Binding this site on the ribonuclease VapC from Actinomycetota is a problem of mixed chemistry. Nonpolar side chains on strands, loops and helices lie among acidic groups, arginines and exposed backbone, so a binder must cover the greasy surface while compensating the polar groups that it shields from water. The binder here is a 123-residue nanobody, numbered sequentially rather than by an antibody scheme. All structures and effects described are predictions from a structural model, plausible but not verified by measurement.

Target sequence: MKVIDASAFIDSVSHGERGPALGLHLEDDLFAPDLLVSEVLAFLRRKLQQGKLTQAEADDLVQRFRRAPIEYLHTWPYAEQIWQWRHTMTAYDATYVALAADLGATLVTSDLRLARAAAGLVPVIAV

Starting nanobody: QVKLEESGGGSVQAGGSLRLSCAASGHGVSRLTMGWFRQVPGKEREGVARIVISSGGTWYADSVRDRFTISQDNAKNTVYLQMNSLKLEDTAIYYCTLVVLGGTLPRRLSRVWGQGTQVTVSS

Backbone model:
Amino acid sequence: MKVIDASAFIDSVSHGERGPALGLHLEDDLFAPDLLVSEVLAFLRRKLQQGKLTQAEADDLVQRFRRAPIEYLHTWPYAEQIWQWRHTMTAYDATYVALAADLGATLVTSDLRLARAAAGLVPVIAV
Amino acid sequence: QVKLEESGGGSVQAGGSLRLSCAASGHGVSRLTMGWFRQVPGKEREGVARIVISSGGTWYADSVRDRFTISQDNAKNTVYLQMNSLKLEDTAIYYCTLVVLGGTLPRRLSRVWGQGTQVTVSS
Repeated sequence: MKVIDASAFIDSVSHGERGPALGLHLEDDLFAPDLLVSEVLAFLRRKLQQGKLTQAEADDLVQRFRRAPIEYLHTWPYAEQIWQWRHTMTAYDATYVALAADLGATLVTSDLRLARAAAGLVPVIAV
Repeated sequence: QVKLEESGGGSVQAGGSLRLSCAASGHGVSRLTMGWFRQVPGKEREGVARIVISSGGTWYADSVRDRFTISQDNAKNTVYLQMNSLKLEDTAIYYCTLVVLGGTLPRRLSRVWGQGTQVTVSS
């Protein structure tokens, strides 16, 4: 059972060296907060605007993201916990950590800041 | 308490088709992911296909990709596995599975299993 962030999804579908390793960890039941949708789409839009993706490539990645076997969970139940962590991590990071803690799931990320924030709170696979 | 009722197993010649069904019943839990595992006697269970109920996202094992299709009918709380172009190596006990989430924080994920249904492919 895995919770994934935007970095894990994007790097898993990229040609980079971390893609295969992330792909193996994503051969599990996948969970994410609704926030993931906004973060992935915002990333793709930025790459399109920067000319680092063609429109066809961006559209393909959007369809791959839409088809991905990810269960999305509402994050409002974590509002108090996210607030309690306001001094040690961002609300964005706290959303992923709180979801992983609630589900008893392992967080998979390639974002070192999120991995450090989650360390000691939930199991982490940092790739 | 959630229960899974499987149907649709049986015997078929290689190249044939079968359709498995799994109906979930019970109350008080969120149904997240449903799918199928299979087991050949003396071997470990292996994942075959799964569907995320809320989004319709699917996953398939490489051995069944393009031959098997998982689908859902949410009005009936049922998932289907359409198995086409069946091979001898598809012979196994097929188990429906459901990932559920409890109602009280921390909610914790848990997995429910069906009774299993035999699929036999002969030449």

In the starting model, the nanobody's CDR1 and CDR2 loops meet the target around Asp28, Phe31 and Pro69 to Glu71, while CDR3 reaches target Met1, Asp29, Tyr78 and Asp102 to Gly104. Each design is made from, and compared with, the working design, meaning the best so far. Substitutions are carried forward only where stated.

L109H with R111H gives a worse predicted binder. In CDR3, Leu109 originally rests against target Met1, Phe31 and Leu103, and Arg111 forms a salt bridge with target Asp29. The variant cannot be placed reliably, but histidine, polar and mostly neutral, is plausibly a poor replacement in either role.

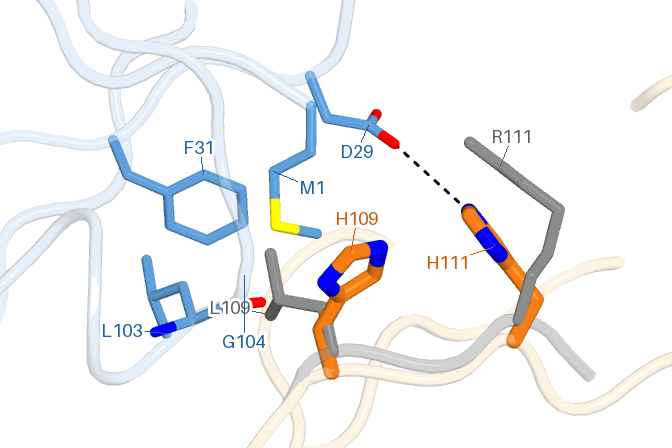
L109H and R111H beside target Met1, Asp29, Phe31 and Leu103, with old side chains gray, new ones orange and target residues blue. The close-ups each come from a single predicted structure, whose polar contacts are dashed; the text goes by what most predictions agree on, which may be fewer bonds.

For L32F with R107Q, the predicted change in binding is a decrease. Leu32 in CDR1 contacts target Phe31 and Glu71, while Arg107 in CDR3 hydrogen-bonds to target Tyr78 and pairs with Asp102. No dependable bound structure emerges. Glutamine gives up the positive charge and phenylalanine may crowd its neighbours, so either could be responsible.

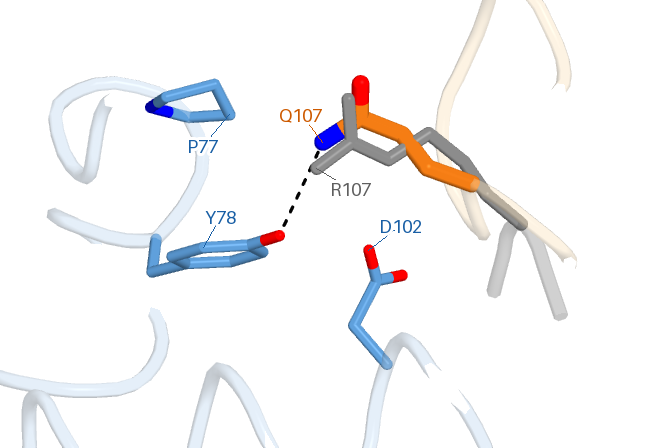
R107Q beside target Pro77, Tyr78 and Asp102.

R31Y with T104S is predicted to be neutral for binding. Neither binder position, in CDR1 and CDR3 respectively, holds a lasting contact with the target before or after substitution, which is consistent with the lack of effect.

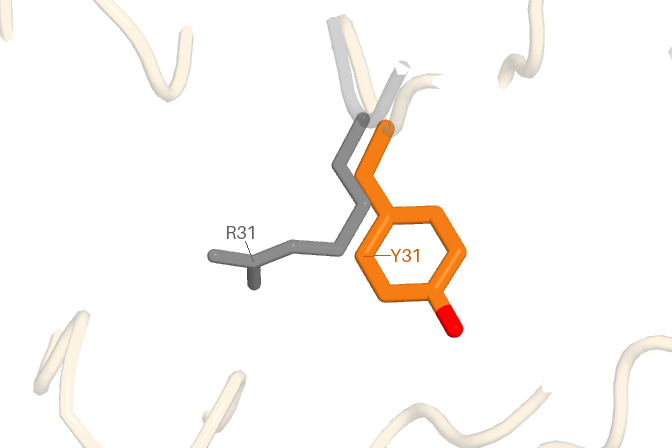
R31Y, with no target residue near enough to be drawn.

Following L32T with R50K, modelled affinity increases. Binder Thr32 keeps the contacts with target Phe31 and Glu71. In CDR2, Arg50 bonds to the target's Asp28 backbone and pairs with Asp29, whereas Lys50 forgoes that salt bridge and hydrogen-bonds to the backbone of Leu26, Glu27 and Asp28. Its compact ammonium group may suit this loop's carbonyls. Binder Thr58 also gains a backbone hydrogen bond with target Arg67, and binder Trp59 reaches target Leu26. The substitutions cannot be credited separately, and both enter the working design.

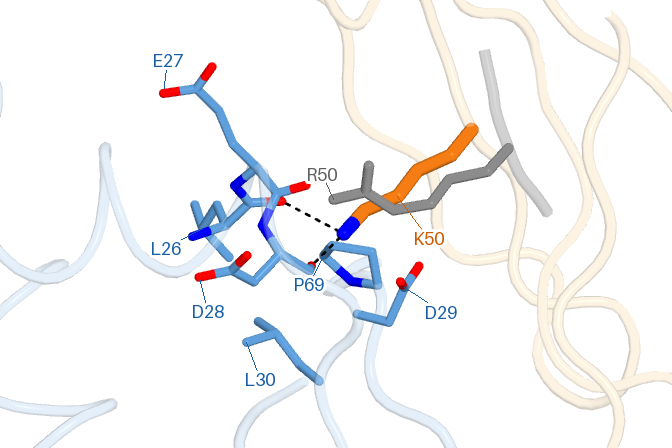
R50K beside target Leu26 to Leu30 and Pro69.

V52I with R111S yields a poorer binder in the model. Ile52 in CDR2 lies against target Pro69, Ile70 and Glu71, as valine does. Binder Ser111 only grazes target Met1 and loses the salt bridge to Asp29, a plausible cost. Binder Lys50 takes up pairing with that aspartate but leaves target Pro69, and the backbone bond from binder Thr58 disappears.

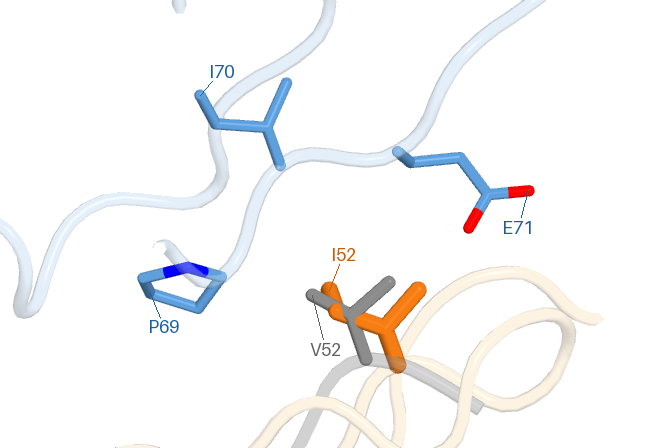
V52I beside target Pro69, Ile70 and Glu71.

The computed effect of S55D with L105T is a decrease in binding. Ser55 in CDR2 brushes target Ala68 and Ile70, and Leu105 in CDR3 brushes target Pro77, Tyr78 and Asp102. Their replacements retain only faint contact with Ile70 and Asp102, respectively, and binder Thr58 loses its backbone bond. These small changes do not clearly explain the outcome.

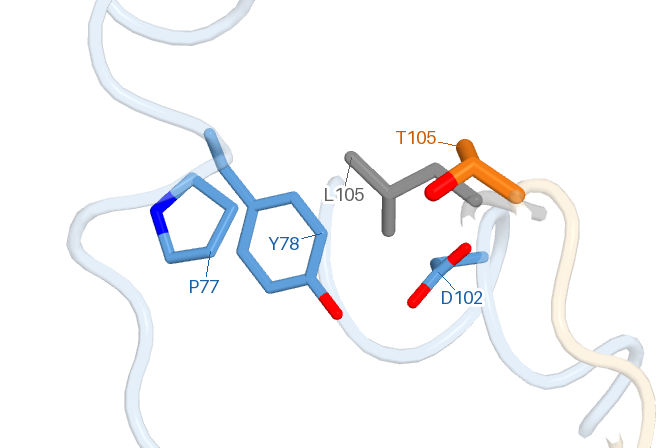
L105T beside target Pro77, Tyr78 and Asp102.

W59N with P106K is predicted to be strongly unfavorable for binding. Trp59 in CDR2 spreads across target Leu26, Glu27 and Pro69, whereas Pro106 in CDR3 only skims target Asp102. The variant's placement is uncertain. Losing the broad indole surface is the likelier cause, although removing proline could also loosen CDR3.

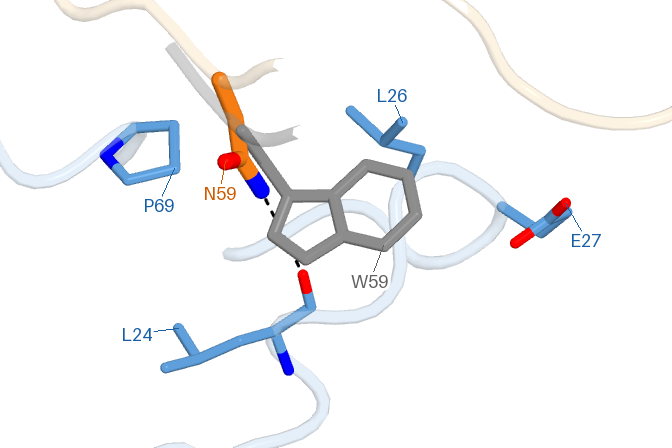
W59N beside target Leu24, Leu26, Glu27 and Pro69.

After T58V with V99R, expected affinity falls sharply. In the working design, binder Thr58 bonds through its backbone to target Arg67, and Val99 in CDR3 sits against target Met1. The new contacts cannot be established. A long, charged arginine may not fit valine's space, but a contribution from T58V is not excluded.

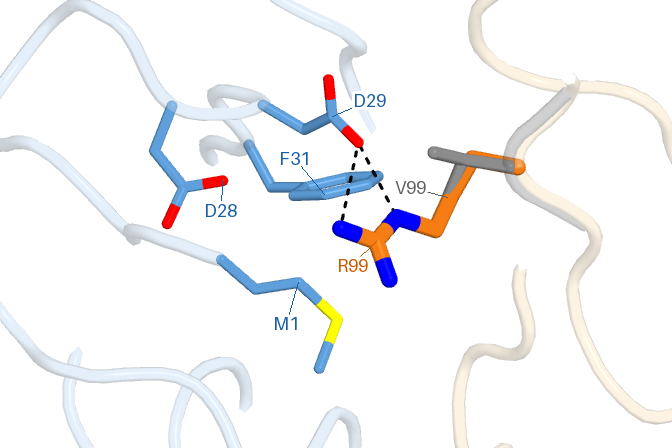
V99R beside target Met1, Asp28, Asp29 and Phe31.

V52N with G57W makes a far worse predicted binder. Within CDR2, Val52 covers target Pro69 to Glu71, and Gly57 lightly meets target Arg67 to Pro69. The model finds no convincing arrangement for the variant. Asparagine puts a polar amide at a packing position, and tryptophan may be too bulky where glycine approaches the target.

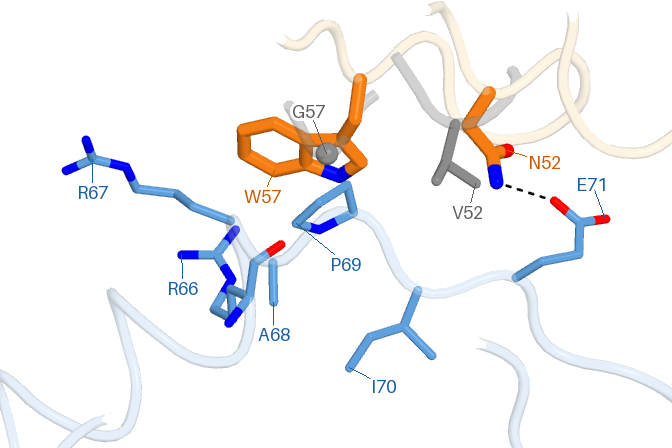
V52N and G57W beside target Arg66 to Glu71.

For R107G with L109R, the predicted change is a large decrease in binding. Glycine removes the side chain that engages target Tyr78 and Asp102, while arginine introduces charge where leucine covers target Met1, Phe31 and Leu103. No reliable complex results, probably because the polar and nonpolar anchors of CDR3 are disturbed together.

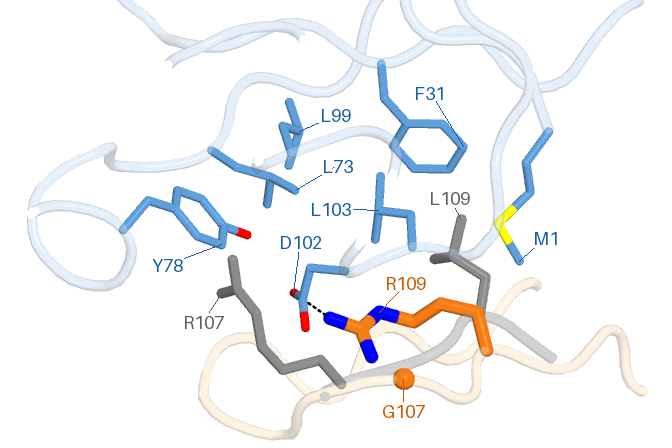
R107G and L109R beside target Met1, Phe31, Tyr78, Asp102 and Leu103.

V52I with R108Y is highly unfavorable for modelled binding. Binder Val52 contacts target Pro69 to Glu71, and Arg108 in CDR3 lies against target Gly104 and shares a backbone hydrogen bond with Asp102. The variant has no well-defined bound position. Because Ile52 keeps its contacts when paired with R111S, suspicion falls on the tyrosine, though this is not a direct test.

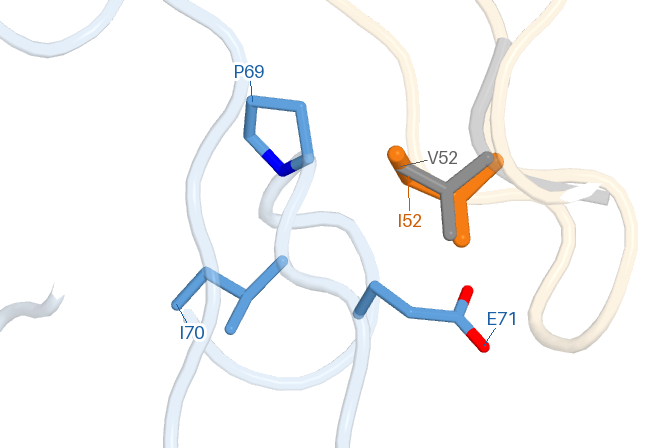
V52I beside target Pro69, Ile70 and Glu71.

Following R108H with L109I, predicted affinity is roughly maintained. Binder His108 makes no persistent target contact, but Ile109 preserves the packing against target Met1, Phe31 and Leu103, and binder Leu101 gains contact with target Leu73. Another aliphatic residue thus appears acceptable at 109, and Arg108 seems dispensable in this combination. The working design is unchanged.

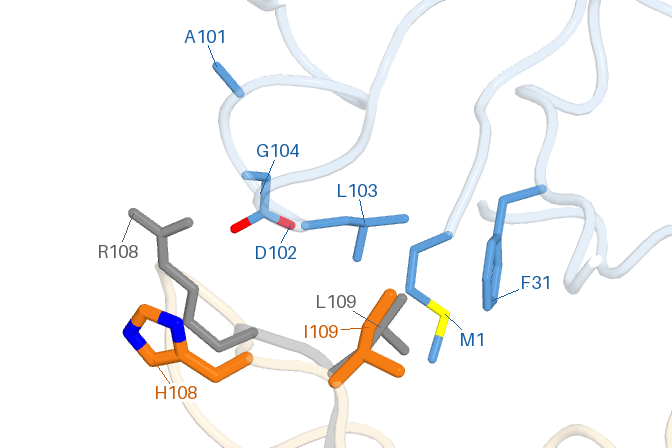
R108H and L109I beside target Met1, Phe31 and Ala101 to Gly104.

P106L with R107H produces a weaker predicted binder. Binder Leu106 packs against target Tyr78 and Asp102 more fully than proline does, and His107 hydrogen-bonds to both, but the salt bridge is gone. Binder Arg108 also loses its hold on target Asp102 and Gly104, and binder Val99 leaves target Met1. The added packing apparently fails to offset these losses.

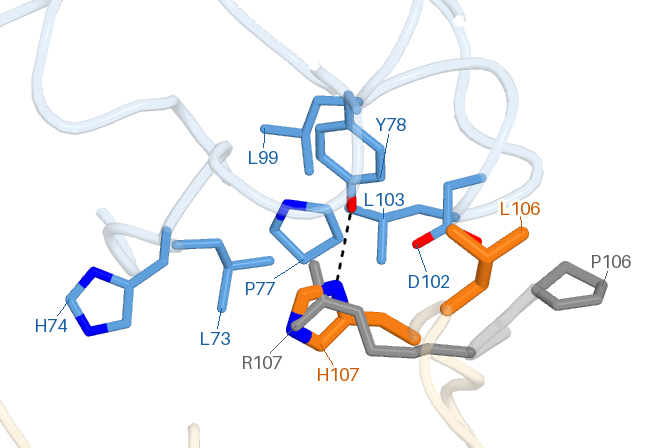
P106L and R107H beside target Tyr78, Asp102 and Leu103.

The computed effect of G57E with G103L is an increase in binding. Binder Glu57 packs against target Arg67, which glycine hardly reaches. Their opposite charges may help, although no salt bridge is modelled. The binder's new Leu103 has no stable target contact but might influence the shape of CDR3, where Leu101 now meets target Leu73. Binder Thr58 loses its backbone bond, which therefore seems inessential. Both substitutions join the working design.

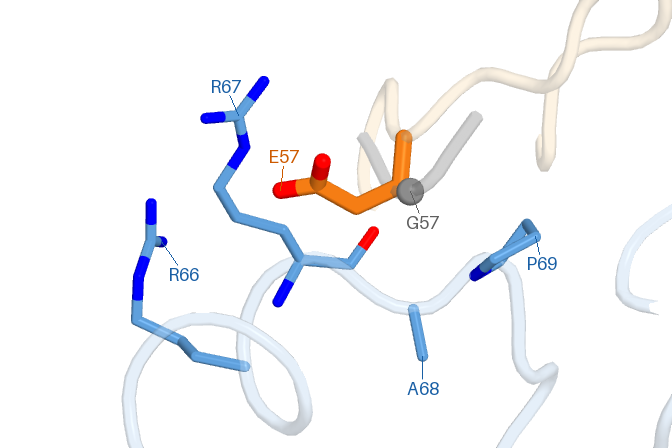
G57E beside target Arg66, Arg67, Ala68 and Pro69.

V52P with R111S is expected to be very unfavorable for binding. Binder Val52 contacts target Pro69 and Glu71, and binder Arg111 pairs with target Asp29; the variant cannot be positioned with confidence. Serine cannot form that salt bridge, and proline may distort CDR2. The drop exceeds that for V52I with R111S, which implicates proline, although the parent designs differ.

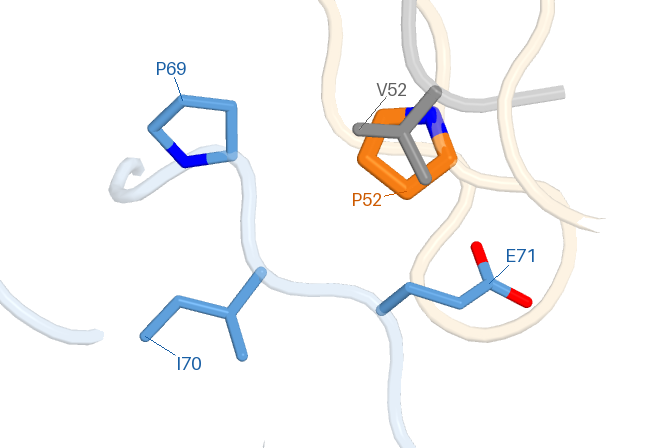
V52P beside target Pro69, Ile70 and Glu71.

After E57N with L105Y, modelled affinity rises relative to the working design. Binder Asn57 stays against target Arg67 and adds hydrogen bonds to the backbone of Arg66 and Ala68, as befits an amide that can donate where glutamate cannot. Binder Tyr105 extends leucine's contact with target Pro77 to Tyr78 and Asp102, presumably through its broader ring. Either could account for the gain, and both are kept.

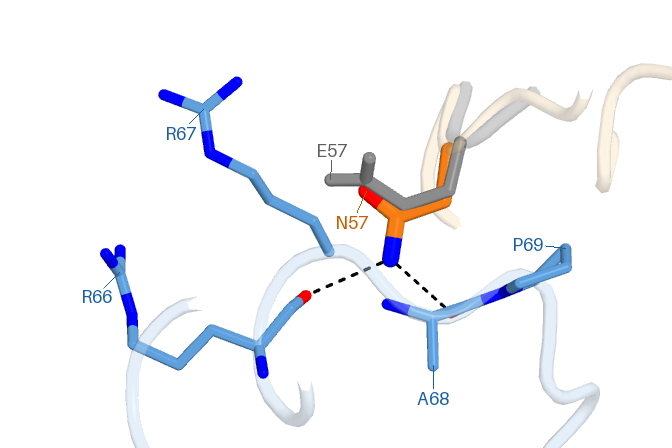
E57N beside target Arg66, Arg67, Ala68 and Pro69.

The best design overall carries L32T, R50K, G57N, G103L and L105Y. It is predicted to bind far better than the starting nanobody, with a confidently modelled interface.

Final nanobody: QVKLEESGGGSVQAGGSLRLSCAASGHGVSRTTMGWFRQVPGKEREGVAKIVISSGNTWYADSVRDRFTISQDNAKNTVYLQMNSLKLEDTAIYYCTLVVLGLTYPRRLSRVWGQGTQVTVSS

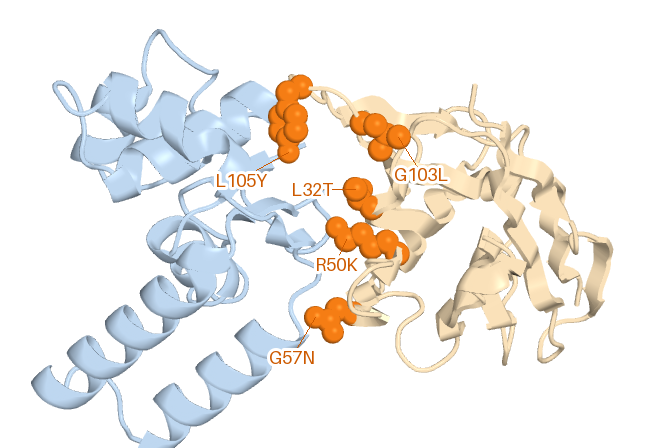
The whole final complex, with the target pale blue, the binder pale orange and side chains that differ from the start as orange spheres.

The predictions favor a binder that combines nonpolar packing with hydrogen bonds to the target's exposed backbone. In CDR2, this means donors such as Lys50 for target Leu26 to Asp28 and Asn57 for target Arg66 and Ala68, with a compact Val52 and an aromatic Trp59 against target Pro69. The binder's small Thr32 and Ser54 both meet target Glu71. In CDR3, aliphatic residues at 99, 101 and 109 cover target Met1, Phe31, Leu73 and Leu103, and an aromatic residue at 105 lies against target Pro77 and Tyr78. Arginines at binder positions 107 and 111 complement target Asp102 and Asp29.

The predictions disfavor polar or charged replacements at binder positions 52, 59, 99 and 109, proline at 52, loss of positive charge at 107 or 111, and possibly large aromatics at 32, 57 and 108. Because substitutions are tested in pairs, each of these single-position preferences remains an inference.